Engineer: Our target is hematopoietic prostaglandin D synthase, the enzyme that converts prostaglandin H2 into prostaglandin D2. We have a 94-residue minibinder to start from.
Target sequence: MQAVMGGGGFRINSPCPRSTASSGSALGGTPAQQEGPRTAAPRSSMPQYKLTYFNLRGRAEISRYLFAYSGKKYEDHRIEAADWPKIKPTIPFGKLPILEVDGVIIHQSLAMARYLAREAGLAGQTPVEQALADAIVDTIDDFMTLFPWAEKNQDVRKKAFDDILTNKAPELLKDLDTFLGDKKWLVGNSVSWADFYWDVCSTTLLSCKPDLADKYPRLLALRERVQALPAIAAWIQKRPKSVM
Starting binder: ESLLEELEKKAEEILKKLNSISEEDFNIFDIFYEIVDFAEIVENIKNEDSRKRLIRHLRKGDALFYSEDLSPEDFKAFFKEFIELVQKIKKEEQ

Modelled complex:
Amino acid sequence: MQAVMGGGGFRINSPCPRSTASSGSALGGTPAQQEGPRTAAPRSSMPQYKLTYFNLRGRAEISRYLFAYSGKKYEDHRIEAADWPKIKPTIPFGKLPILEVDGVIIHQSLAMARYLAREAGLAGQTPVEQALADAIVDTIDDFMTLFPWAEKNQDVRKKAFDDILTNKAPELLKDLDTFLGDKKWLVGNSVSWADFYWDVCSTTLLSCKPDLADKYPRLLALRERVQALPAIAAWIQKRPKSVM
Amino acid sequence: ESLLEELEKKAEEILKKLNSISEEDFNIFDIFYEIVDFAEIVENIKNEDSRKRLIRHLRKGDALFYSEDLSPEDFKAFFKEFIELVQKIKKEEQ
């Protein structure tokens, strides 16, 4: 007895949707208190945040994890695909996501995520840990950038996705598994945005190939550990459904 | 030649692809890119009423795009209805 998705309603092994974000590095830090959050009187003095992206996890989801974990209020502004051509000319550098901080626009998904991670104490506790968190996030992002998200020919795109997932992903997973080793978190002694980025990206990868990480139980356990964080669990439960 | 003819031809091509692909090969996010492409063409239509009607229909595709119960049949119906709307508008503008 298992609850199954409706017949034909879900697609297994479908190529992942496009996630178009410029490259960037990220730094982690210690978050504001998330376990049993306190009333946020100091947080009422925080900047006004507005995150603009499509109604997808995609390139914005790492920032949404950071907002959820830190408890910082923000406007999660989601635009429809049909409205993008009208909106795009008003967007600096013509790409989403953007993050507005008191009206100042930050583009580049990892640049804004690093900013949020620093503000939340999720960027790493030391300069070396910050460099390590950056390196892990950049490594995962380099891999995600291999996918031809913008390729319109379905056969070419599917073949490329299958090749990358079959022939390239195992190398990344092996290296990440070795780097994680027996540690609880990828970097340092507490969660950082590197752990969040692993969960965000692997969620999309596993939607494309559900058995992708079967050989790497420690990486799968890391996913579960991130998803079990109370603020992240609550966010996952309430967020709009998205295949990427 | 006309933007309306371009929309109709493009939608018919997508509908043919949807009819020919297997369930396993269906990628919901191909539809996302197609909706953006359609919206780009529609924004260049001079008749404001025609433009608004077409955008409103494209937003139905956005809603389908994010539904967890979505199937290829929903998109087939969406594109059939879009083609009918384009054809209706073509007659009205002639």
What does the site look like?

Analyst: It mixes greasy and charged patches. Target F54, L56, A81, W84, V243 and M244 offer apolar surface; E80 and D83 are acidic, while K152, R157 and K241 are basic. The binder covers it mostly with helix 2, helped by helix 3 and nearby loops. Structures and binding outcomes alike are computed: a model builds each interface and the effect on binding is predicted from it, with nothing measured.

Engineer: The first mutant carries two mutations in helix 3: R to P at position 59 and Y to Q at position 66. R59 forms salt bridges with target E80 and D83, and Y66 packs against target N55. Do they raise binding?

Analyst: They don't; predicted binding drops, so the starting design remains the running best. Neither new side chain can be placed reliably. Proline does remove the positive charge facing E80 and D83, which may hurt, but the two mutations can't be separated.

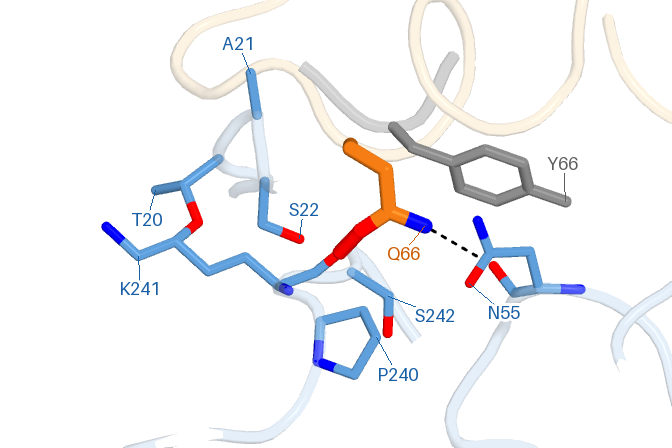
Y to Q at position 66, with the old side chain gray, the new one orange and target residues, including N55 and K241, blue. Throughout, dashed lines are the polar contacts of just the one model drawn; the text follows the consensus of the predictions, so the two can differ.

Engineer: Next, D to E at position 25, in a loop, with F to Y at position 32, in helix 2. D25 only grazes target K158; F32 packs on target F54 and A81. Would you expect this mutant to bind less well than the running best?

Analyst: Yes, weaker binding is predicted, and the running best stays. The modelled contacts are too uncertain to explain why. Glutamate keeps the acid and tyrosine keeps the ring, so neither change is drastic on paper.

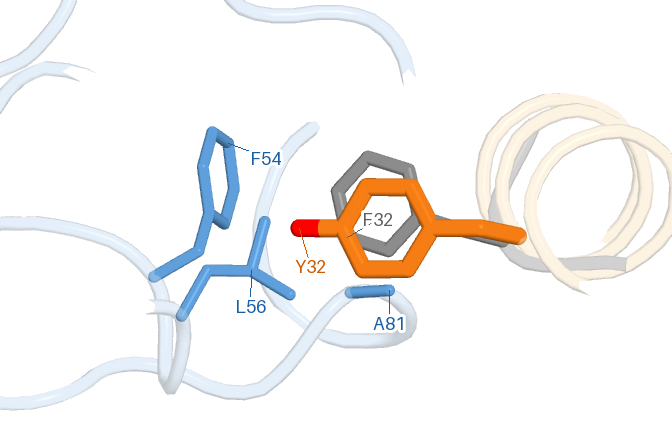
F to Y at position 32, laid onto the earlier design's pose, near target F54, L56 and A81.

Engineer: Now F to W at position 29, in helix 2, plus Y to N at position 66. F29 packs on target V243 and M244, and Y66 still sits on N55. Is this mutant going to bind worse?

Analyst: No, better, by prediction, and it becomes the running best. W29 now reaches target M5, L56 and M244 and hydrogen-bonds to the backbone of W149. N66 has only light contact with N55 and K241. The larger aromatic surface of W29 may help, though the pair was never split.

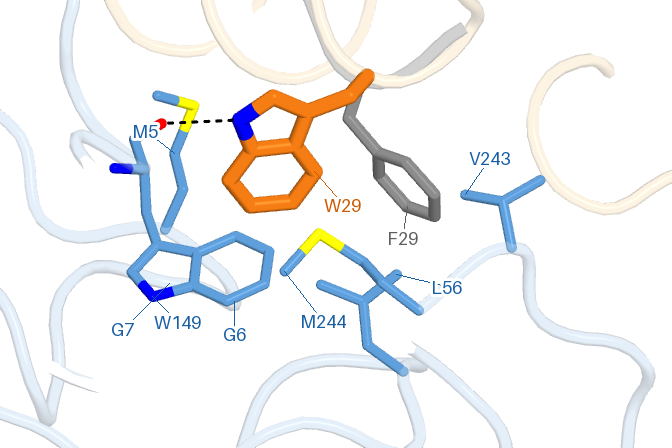
F to W at position 29, with target M5, L56, W149, V243 and M244.

Engineer: Y to F at position 33, in helix 2, removes one hydroxyl. Y33 packs on target M5 and A150 and hydrogen-bonds to the backbone of A150. Is the mutation likely to make the binder stickier?

Analyst: No, stickiness is predicted to be about unchanged, and the running best stays. F33 loses that hydrogen bond and keeps only slight contact with W149 and A150. W29 trades M5 for target P15 as the pose shifts. The hydrogen bond was probably worth little overall.

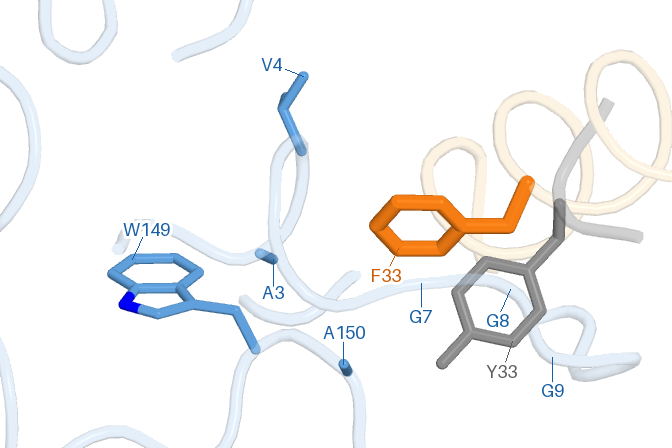
Y to F at position 33, near target V4, W149 and A150.

Engineer: I to K at position 55, in helix 3. I55 lightly touches target A82 and D83. Does adding a positive charge raise binding?

Analyst: It doesn't; the prediction is a large loss, and the running best stays. K55 has no dependable modelled position, and the faint contacts of I55 don't account for so big a drop.

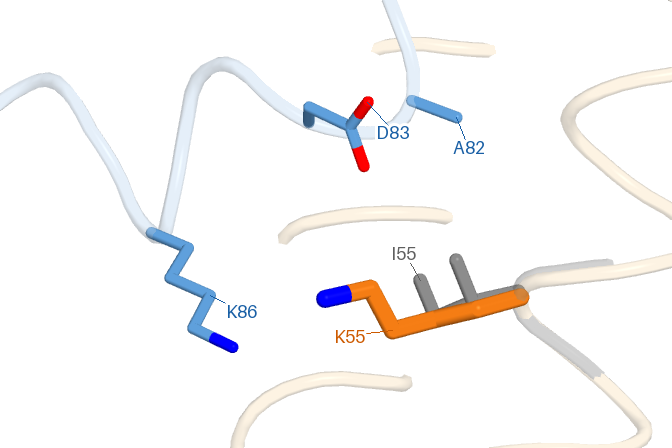
I to K at position 55, laid onto the earlier design's pose, near target A82, D83 and K86.

Engineer: In helix 2, I35 packs on target A81 and A82. With I to W at position 35, would you expect weaker binding than the running best?

Analyst: Yes, much weaker binding is predicted, so the mutation is dropped. W35 isn't placed with confidence. The side chain's shape may matter against those two small alanines, but the contacts can't confirm it.

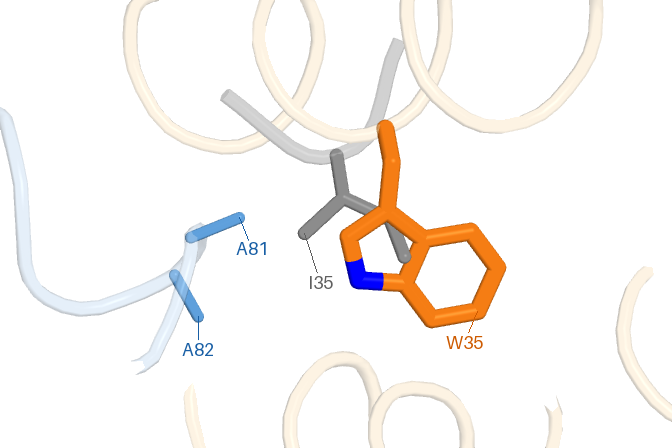
I to W at position 35, beside target A81 and A82.

Engineer: Then a gentler change at the same spot: I to L at position 35, facing the same two alanines. Is this mutant going to bind worse?

Analyst: Yes, far worse, according to the prediction, and the running best is unchanged. Leucine is as greasy as isoleucine and about the same size, so neither property explains the loss. Shape remains a possible reason, but L35 has no reliable pose either.

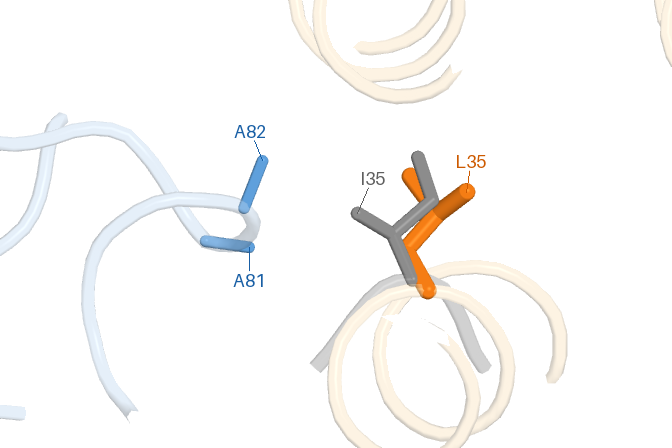
I to L at position 35, beside target A81 and A82.

Engineer: Two methionines next: F to M at position 32 and L to M at position 58, in helix 3. F32 now packs on target M5, F54, L56 and A81; L58 just grazes A82. Are they likely to make the binder stickier?

Analyst: No, much less sticky, the model predicts, and the running best stays. The new contacts are unresolved. Losing the aromatic ring at 32 may contribute, but the L58 change came with it.

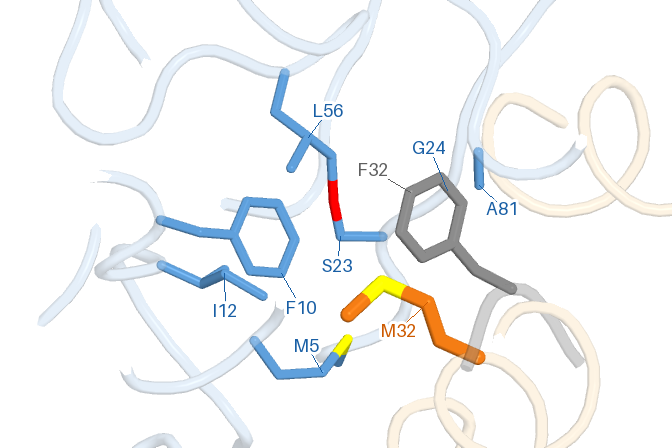
F to M at position 32, with target M5, F54, L56 and A81 among the residues drawn.

Engineer: R to K at position 59 keeps the positive charge. R59 packs on target E80 and pairs with E80 and D83. Does the swap raise binding?

Analyst: It does, by prediction, and K59 enters the running best. It keeps the packing and both salt bridges. Elsewhere, D62 gains packing on target A81 while W29 loses M5. Keeping the charge fits the acidic surroundings, but the contacts don't show why lysine should beat arginine.

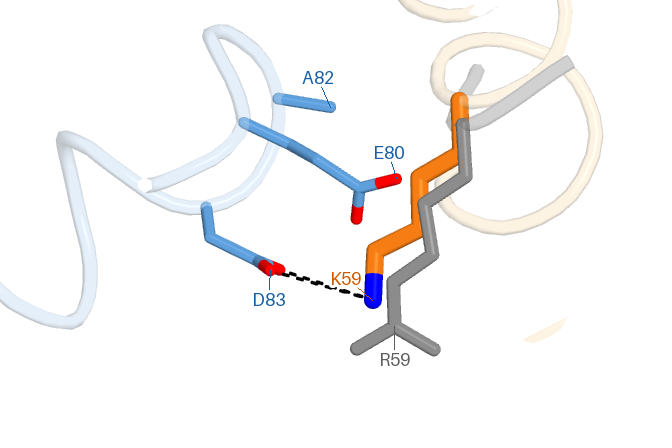
R to K at position 59, facing target E80, A82 and D83.

Engineer: Two familiar mutations now come together: F to Y at position 32 and I to K at position 55. F32 packs on target M5, F54, L56 and A81, and I55 skims A82 and D83. Would you expect this mutant to bind less well than the running best?

Analyst: Yes, far less well is the prediction, and the running best holds. Neither side chain settles into a trustworthy pose, so the contacts neither explain the loss nor divide it between the two.

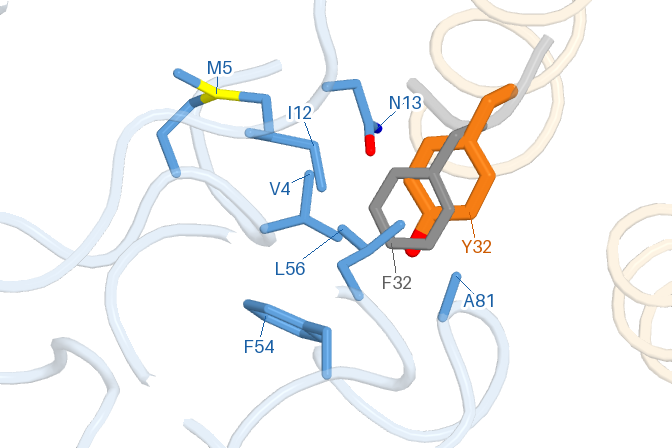
F to Y at position 32, with target M5, F54, L56 and A81 among the residues drawn.

Engineer: F to Y at position 32 again, this time with V to F at position 36, one helical turn along. F32 has the same contacts as before, and V36 packs on target A81. Is this mutant going to bind worse?

Analyst: No, better, the model predicts, and both mutations join the running best. Y32 keeps L56 and A81 but gives up M5 and F54. F36 takes up those two and adds V4 and W84, while still packing on A81. The extra aromatic surface at 36 probably helps, though it wasn't tested alone.

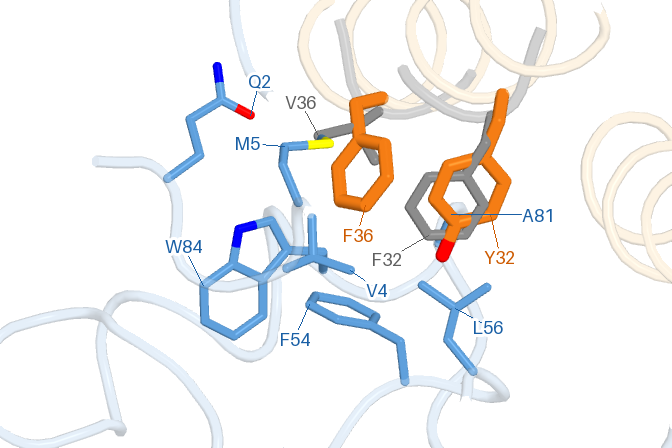
V to F at position 36 and F to Y at position 32, with target V4, M5, F54, L56, A81 and W84.

Engineer: Back to position 33, now Y to L. Y33 packs on target A150 and K152 and hydrogen-bonds to the backbone of A150. Is leucine likely to make the binder stickier?

Analyst: Yes, likely stickier, by prediction, and L33 is carried forward. Yet it only brushes W149, A150, E151 and R157, and the hydrogen bond is gone. D37 gains packing on target K152, while F36 loses V4. As with phenylalanine, the hydroxyl seems dispensable, but the contacts don't explain the gain.

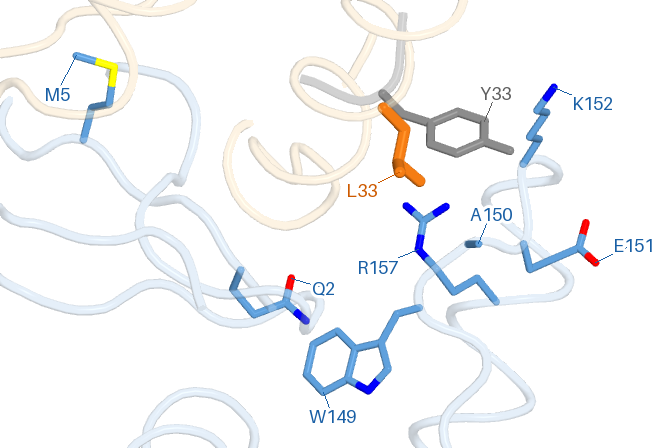
Y to L at position 33, with target W149, A150, E151, K152 and R157.

Engineer: F to W at position 36 with E to Y at position 68, in a loop. F36 packs on target F54, A81 and W84, and E68 on K241. Do they raise binding?

Analyst: They don't; predicted binding falls sharply, and the running best stays. W36 keeps all three of its partners, but Y68 finds no steady one. F26 also loses target I12, and I35 loses A81. Removing the negative charge near K241 may contribute, but the mutations weren't separated.

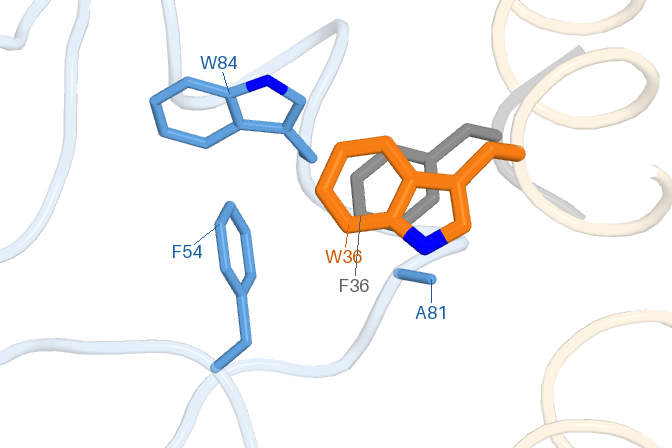
F to W at position 36, against target F54, A81 and W84.

Engineer: I to P at position 28, in helix 2, along with I to K at position 55. I28 packs on target I12 and V243; I55 still skims A82 and D83. Would you expect weaker binding than the running best?

Analyst: No, comparable binding is predicted, so the running best stays. P28 barely reaches V243, F26 loses I12, and K55 has only light contact with A82, D83 and K86. The thinner contacts don't explain why binding holds up.

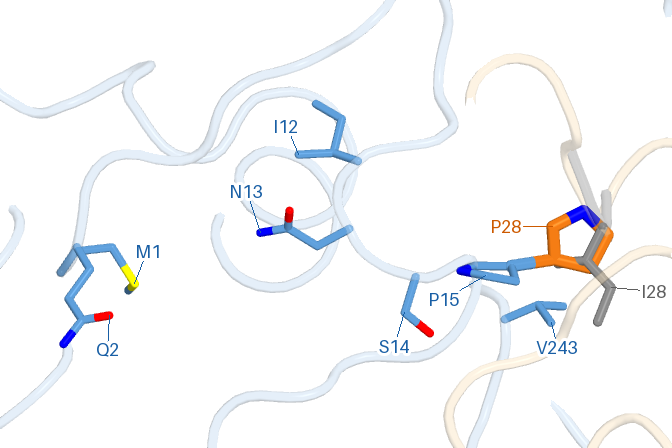
I to P at position 28, with target I12, P15 and V243 among the residues drawn.

Engineer: N to D at position 27, in the loop before helix 2. N27 hydrogen-bonds to the backbone of target P15. Is this mutant going to bind worse?

Analyst: No, about equally well, by prediction, and the running best is kept. D27 gives up that hydrogen bond, packs on P17 and forms a salt bridge with target R157. D37 loses its packing on K152. The new charge pairing may roughly offset what is lost.

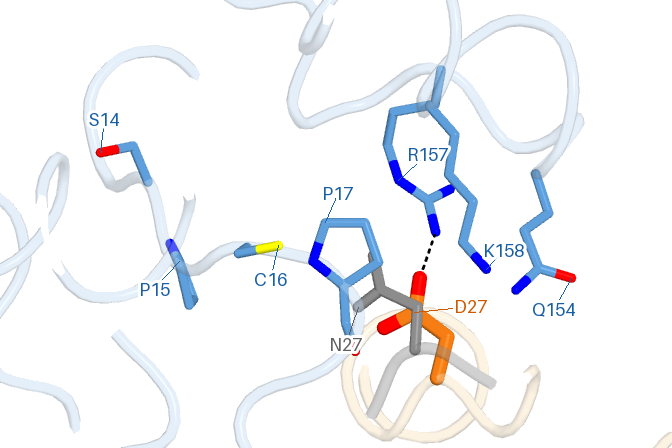
N to D at position 27, near target P15, P17 and R157.

Engineer: Last, D to S at position 30, in helix 2. D30 packs on target Q154 and forms a salt bridge with R157. Is serine likely to make the binder stickier?

Analyst: No, predicted stickiness is about unchanged, and D30 stays. S30 hydrogen-bonds to both Q154 and R157. N27 also turns to those two, L33 packs on M5, and F26 loses I12. The new polar contacts may make up for the missing charge pair.

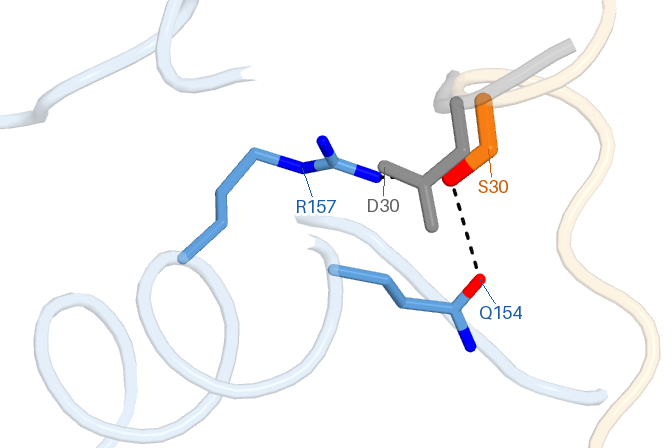
D to S at position 30, facing target Q154 and R157.

Engineer: So which design finishes best?

Analyst: The one reached with L33. It carries W29, Y32, L33, F36, K59 and N66, and is predicted to bind far better than the start.
Final binder: ESLLEELEKKAEEILKKLNSISEEDFNIWDIYLEIFDFAEIVENIKNEDSRKRLIRHLKKGDALFNSEDLSPEDFKAFFKEFIELVQKIKKEEQ

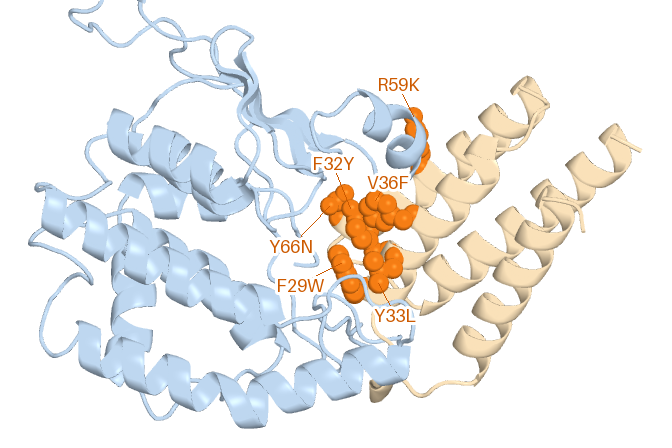
The whole final complex, target pale blue and binder pale orange, with side chains that differ from the start as orange spheres.

Engineer: What does this target want from a binder?

Analyst: The predictions favor a helix 2 with a greasy, largely aromatic face. W29 covers target L56, V243 and M244; Y32 meets L56 and A81; F36 meets F54, A81 and W84. Those three arrived in pairs, so their individual shares are uncertain. Keep isoleucine at 35, since leucine and tryptophan each brought a large predicted loss alone. At 33, leucine is favored, and tyrosine's hydroxyl looks unnecessary.

Charges should be matched. Position 59 wants a positive side chain facing E80 and D83, with lysine favored over arginine. Near Q154 and R157, positions 27 and 30 accept either an acid or a small polar residue. D37 pairs with K152 and was never varied.

Be wary of proline at 59, methionine at 32 and tyrosine at 68, though each was tested only alongside another mutation. Lysine at 55 depends on context: very costly alone in an earlier background, yet neutral beside P28 in a later one.